# Side-chain chemistry of a minibinder at an arginine-rich site

A surface crowded with arginines poses a particular chemical problem: a binder must accommodate their positive charges and long aliphatic stems while also fitting the polar and hydrophobic residues between them. The target here presents such a surface. It is a bacterioopsin transcriptional activator GAF and HTH associated domain-containing protein from Halobacteria, possibly represented by a single domain.

Target sequence: MSRIESRSPASVEGRFTEWFRNRPTSLEFWEVLVGDDRLACCFAGESFSSALLRADMGESTRRALENCSTIEAAVGLDERNFAVPLSSVRTLRLREGTRTRRARLTLAWDDDEGGTSWTLSNTNRGDEQADLVAALGERDALTGAEVGIESPRLAFL

Starting sequence of the 67-residue minibinder: SSERERRIRRIARILILELPGGEKELKKGVKRMSEEEIYEYAEEIAEDYGLDLDEVLEAVEIFRRSR

All structures are modeled, and every effect on binding is a prediction rather than a measurement. Mutations are always in the binder, and each mutant is compared with the parent sequence, the best design up to that point.

## 1. Glutamate 18 to serine, arginine 32 to lysine

This pair is predicted to impair binding severely, and the parent sequence stays. In the parent, Glu18 of helix 1 forms a salt bridge with target Arg101 and hydrogen-bonds to Ser121 and the Arg102 backbone. Binder Arg32, in helix 2, lies near the like-charged target Arg99. The mutant cannot be placed reliably on the target. Lysine conserves charge whereas serine removes it, making the lost carboxylate a plausible but unproven cause.

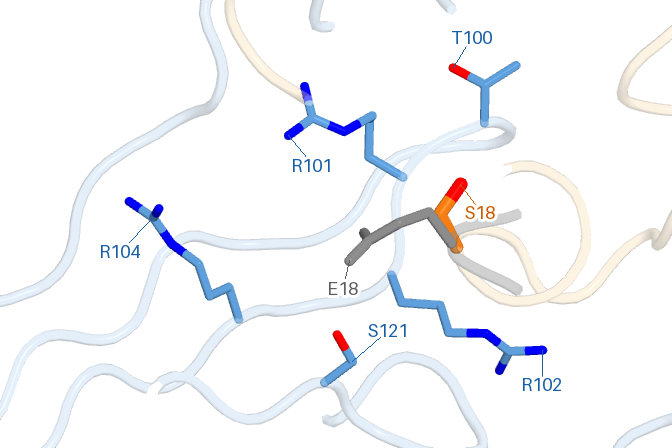
Glutamate 18 to serine near target Arg101, Arg102 and Ser121, with the old side chain gray, the new one orange and target residues blue. In every panel, a dashed line is a polar contact in that particular model; the discussion ignores those that don't recur across predictions.

## 2. Glutamate 18 to aspartate

The mutant underperforms in silico and is set aside. Aspartate keeps the salt bridge to target Arg101 and the backbone pairing with Arg102 but, being one methylene shorter, no longer reaches Ser121. Binder Glu37 also loses touch with target Leu154. In this background, retaining the charge apparently does not make up for those losses.

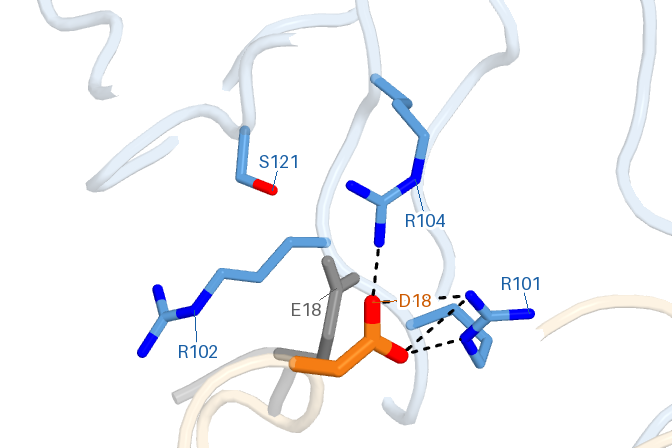
Glutamate 18 to aspartate beside target Arg101, Arg102 and Ser121.

## 3. Glutamate 44 to methionine

Predicted binding deteriorates sharply, leaving the parent sequence in place. From helix 3, Glu44 forms salt bridges with target Arg95 and Arg101 and hydrogen-bonds to the Arg153 backbone. Methionine has similar length but no charge, and no dependable binding mode emerges. This cluster of arginines probably needs a counterion here.

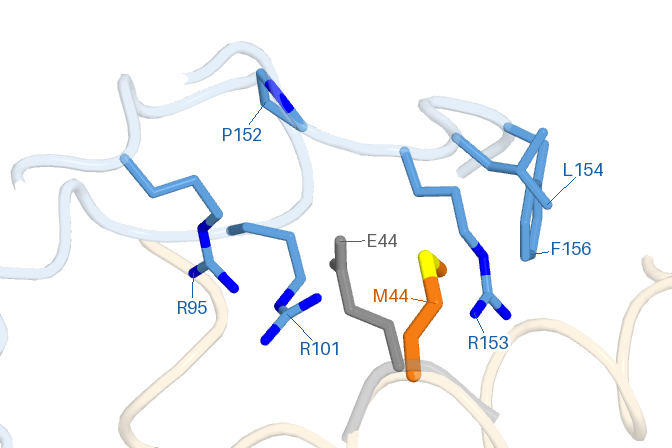
Glutamate 44 to methionine among target Arg95, Arg101 and Arg153.

## 4. Glutamate 44 to aspartate, serine 66 to alanine

Together these mutations outperform the parent by a wide margin in silico, and both are carried forward. Asp44 keeps the salt bridge to target Arg101, exchanges Arg95 for Arg153 and rests against Leu154. Binder Asp48 also gains a bridge to Arg153, while Glu43 loses its own. Binder Tyr41 now meets target Thr100, and Glu37 leaves Leu154.

Position 66, near the C-terminus, makes no persistent target contact as either residue. A better fit of the shorter acid among the arginines is a reasonable inference, although neither mutation is tested alone.

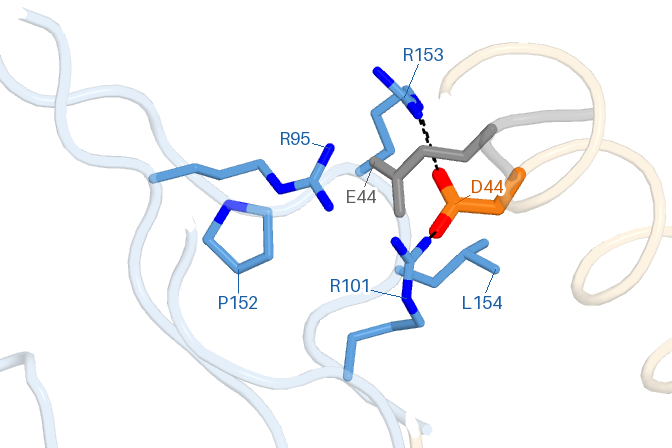
Glutamate 44 to aspartate with target Arg95, Arg101, Arg153 and Leu154.

## 5. Leucine 17 to glutamine, tyrosine 41 to glutamine

The double mutant underperforms heavily in silico and is dropped. In the parent, Leu17 of helix 1 contacts target Leu27 and Leu53, while Tyr41 of helix 3 lies against target Thr100 and Arg101. Flexible, polar amides are poor substitutes for such packing surfaces, which may be why the modeled complex becomes unreliable. Either mutation, or both, could be responsible.

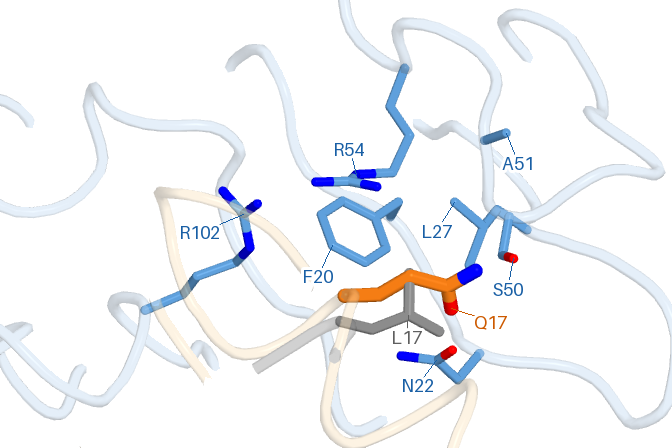
Leucine 17 to glutamine near target Phe20, Asn22, Leu27 and Arg102.

## 6. Leucine 19 to methionine

This mutation is predicted to improve binding and joins the parent sequence. Position 19, in the loop after helix 1, contacts target Thr100 with either side chain, and Met19 adds a hydrogen bond from its backbone to Arg102. The unbranched side chain may let the loop settle more comfortably, though the new bond need not be the cause of the gain.

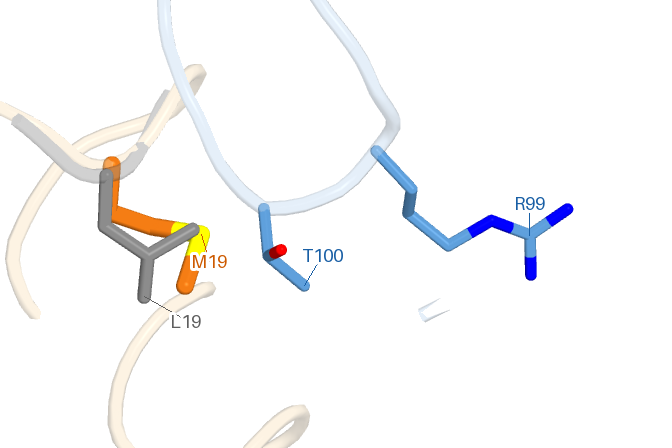
Leucine 19 to methionine beside target Arg99 and Thr100.

## 7. Proline 20 to lysine

Lysine here is predicted to impair binding and is not retained. Binder Pro20 lies along the target loop from Arg99 to Arg102. Lys20 preserves those contacts and adds hydrogen bonds to the backbones of Thr98 and Thr100. Elsewhere, binder Arg13 gains hydrogen bonds, while Glu37 and Tyr41 lose contact with target Leu157 and Thr100, respectively. The extra bonds may be outweighed by the loss of proline's rigidity and by a new positive charge near arginines.

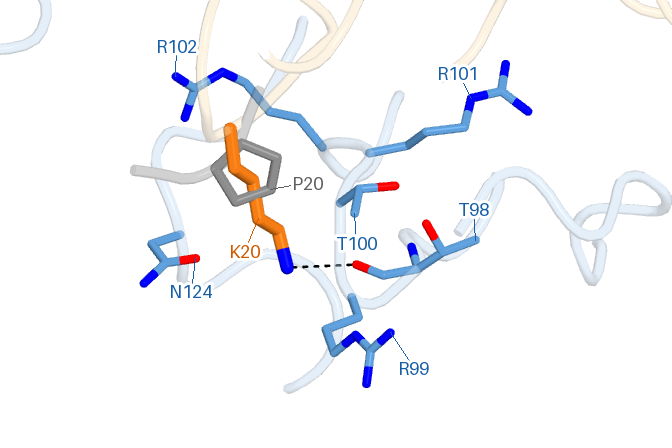
Proline 20 to lysine along target Thr98, Arg99, Thr100, Arg101 and Arg102.

## 8. Glutamate 18 to aspartate, glutamate 37 to tryptophan

Predicted binding is essentially unchanged, so the parent sequence stands. Asp18 again holds target Arg101 and Arg102 while releasing Ser121. In helix 3, Trp37 contacts target Leu157 as glutamate does, and its large ring finds no additional partner. Binder Arg13 gains hydrogen bonds to target Asn22 and Arg23. The mutations could each be neutral or could cancel.

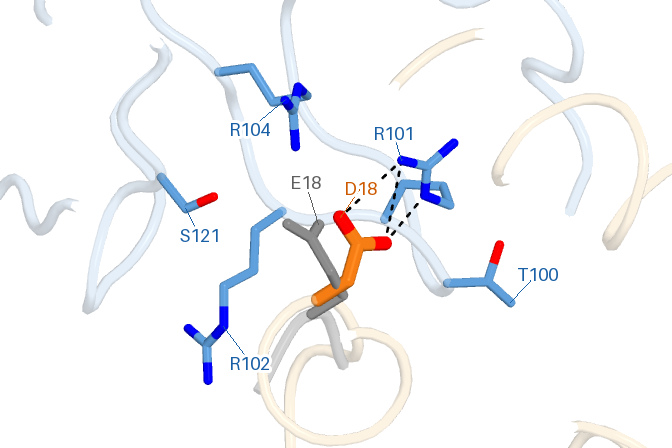
Glutamate 18 to aspartate near target Arg101, Arg102, Arg104 and Ser121.

## 9. Glutamate 18 to lysine, proline 20 to valine

A large predicted loss of binding follows, and the mutant is discarded. The binder adopts a different pose. Lys18 lacks the parent's bonds to target Arg101, Arg102 and Ser121, instead touching Thr100 and bringing its positive charge near Arg102. Val20 retains only Arg99 from proline's stretch of the target loop. Charge reversal is a likely contributor, but its effect cannot be separated from the removal of proline.

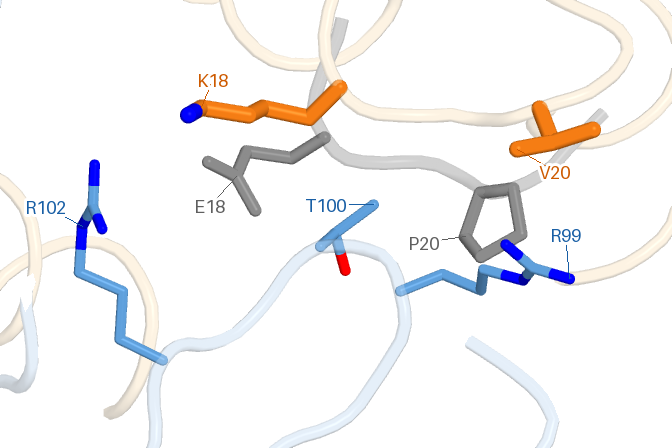
Glutamate 18 to lysine and proline 20 to valine near target Arg99, Thr100 and Arg102, with the old binder overlaid on the new pose.

## 10. Glutamate 18 to aspartate

On the current parent, this mutation outperforms in silico and is adopted. Its local contacts match those in mutant 2, with target Arg101 and Arg102 kept and Ser121 lost. Now, however, binder Tyr41 gains contact with Arg101, and binder Arg13 hydrogen-bonds to target Asn22 and the Arg23 backbone.

The parent has acquired Met19, Asp44 and Ala66 since mutant 2, so the value of the shorter acid appears to depend on its background. Comparison with mutant 8 also suggests that Trp37 offsets the benefit.

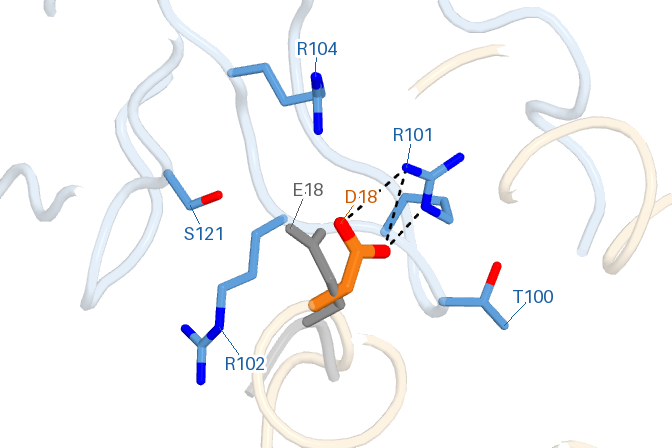
Glutamate 18 to aspartate with target Thr100, Arg101, Arg102 and Ser121.

## 11. Isoleucine 14 to tyrosine

The parent sequence is kept, as tyrosine is predicted to impair binding. Position 14, in helix 1, only grazes target Asn22 before and after. The one other change is that binder Arg32 moves away from target Arg99, which should if anything relieve repulsion. The contacts do not explain this result.

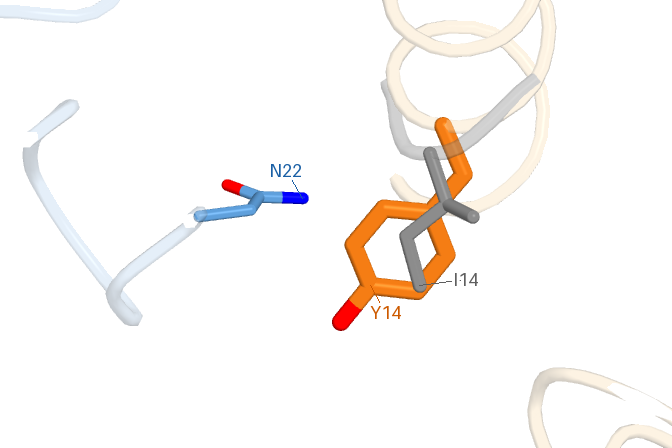
Isoleucine 14 to tyrosine next to target Asn22.

## 12. Isoleucine 14 to methionine, isoleucine 45 to valine

This combination underperforms in silico and is not carried forward. Met14 has no lasting target contact, while the smaller Val45, in helix 3, still meets target Arg101. Binder Arg13 loses its hydrogen bond to the target Arg23 backbone, and binder Asp48 no longer rests against Arg104. Altered packing of the helices could be responsible, but the share of each mutation is unknown.

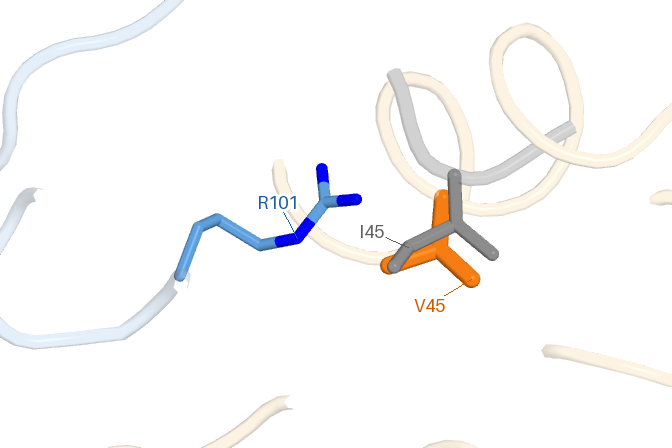
Isoleucine 45 to valine against target Arg101.

## 13. Arginine 13 to leucine, tyrosine 49 to phenylalanine

These mutations are predicted to impair binding, and neither is kept. Leucine cannot reproduce the hydrogen bonds from binder Arg13 to target Asn22 and Arg23, and it drops out of the interface. At the end of helix 3, Phe49 still brushes target Arg101 and Arg104 but loses tyrosine's faint contact with Ser121. Both mutations remove polar groups, so either may contribute.

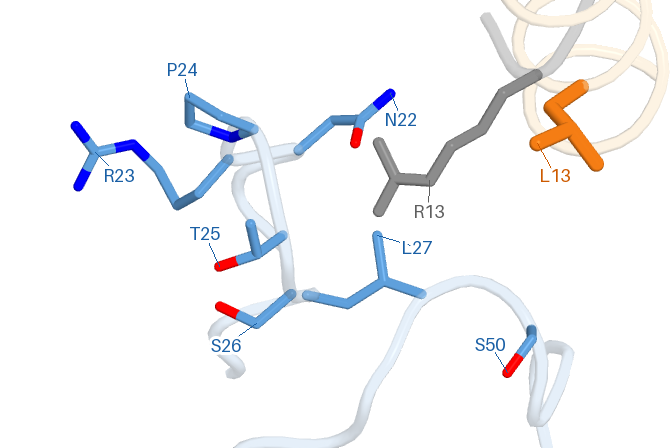
Arginine 13 to leucine near target Asn22, Arg23 and Ser50.

## 14. Methionine 19 to phenylalanine

The mutant performs comparably in silico, and Met19 remains. Phe19 preserves contact with target Thr100 but lacks the backbone hydrogen bond to Arg102. That bond therefore seems dispensable, or else the aromatic ring compensates for it.

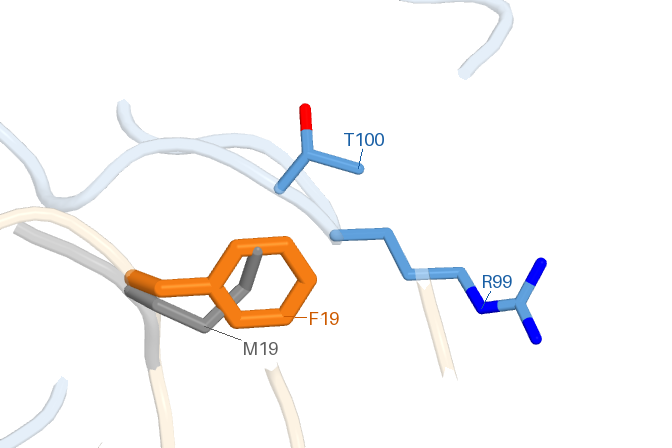
Methionine 19 to phenylalanine beside target Arg99 and Thr100.

## 15. Isoleucine 14 to serine

Serine underperforms in silico, so Ile14 stays. Contact with target Asn22 remains marginal. Binder Arg13 gains a hydrogen bond to target Ser50, while binder Tyr41 loses contact with Arg101. Since larger and smaller replacements both fare worse, isoleucine may serve the binder's own packing more than the interface.

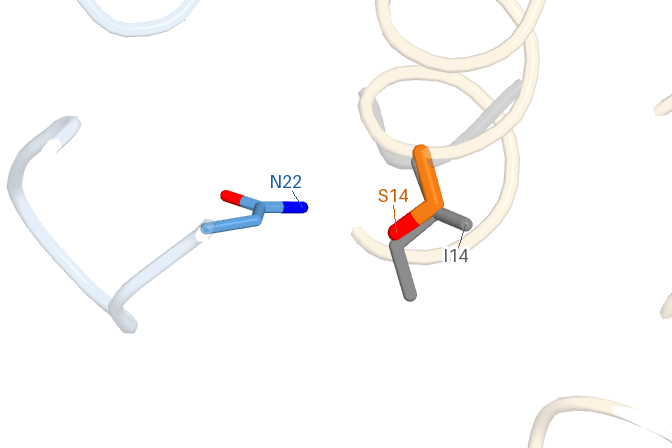
Isoleucine 14 to serine next to target Asn22.

## 16. Proline 20 to serine, isoleucine 45 to threonine

This pair is predicted to impair binding substantially and is rejected. Ser20 hydrogen-bonds to the target Thr100 backbone but gives up proline's broad contact with the loop. Thr45 leaves target Arg101 and only skims Arg104. Nearby, binder Asp18 gains a salt bridge to Arg104 but no longer lies against Arg101, and Met19 trades its bond to Arg102 for contact with Arg101. The new polar interactions apparently fail to replace the lost nonpolar packing, though neither mutation is isolated.

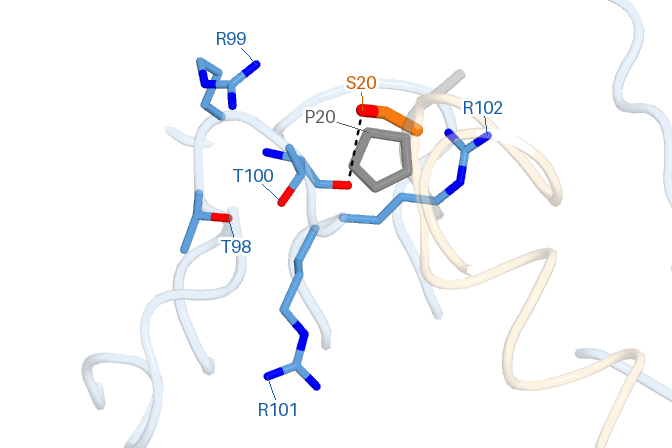
Proline 20 to serine along target Arg99, Thr100, Arg101 and Arg102.

## The final design

The best design overall is mutant 10, which combines Asp18, Met19, Asp44 and Ala66. It far outperforms the starting sequence in silico, and its interface is modeled with confidence.

Final sequence: SSERERRIRRIARILILDMPGGEKELKKGVKRMSEEEIYEYAEDIAEDYGLDLDEVLEAVEIFRRAR

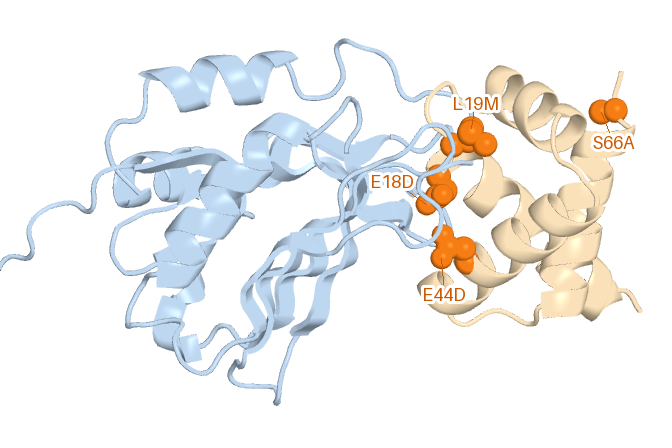
The final complex, with the target pale blue, the binder pale orange and side chains that differ from the start as orange spheres.

## What this target wants from a binder

The predictions favor carboxylates directed at the target's arginines, especially Arg101, which binder Asp18, Asp44 and Asp48 all engage. Asp44 also pairs with target Arg153, as does binder Glu47, and Asp48 reaches Arg95, Arg104 and Arg153. Aspartate is preferred at position 18 only in the later background, and its advantage at 44 is seen only alongside Ala66.

Around these charges, the models favor retaining nonpolar contact: binder Leu17 against target Leu27, methionine or phenylalanine at 19 against Thr100, Pro20 along the Arg99 to Arg102 loop, and Tyr41 and Ile45 against Arg101. Binder Arg13 supplies peripheral hydrogen bonds, and Ile14 is best left alone. The evidence for positions 13, 17, 41 and 45 comes only from double mutants.

The predictions argue against removing or reversing the charge at 18 or 44, replacing Pro20, and putting polar side chains at the packing positions. Added hydrogen bonds alone do not reliably signal better predicted binding.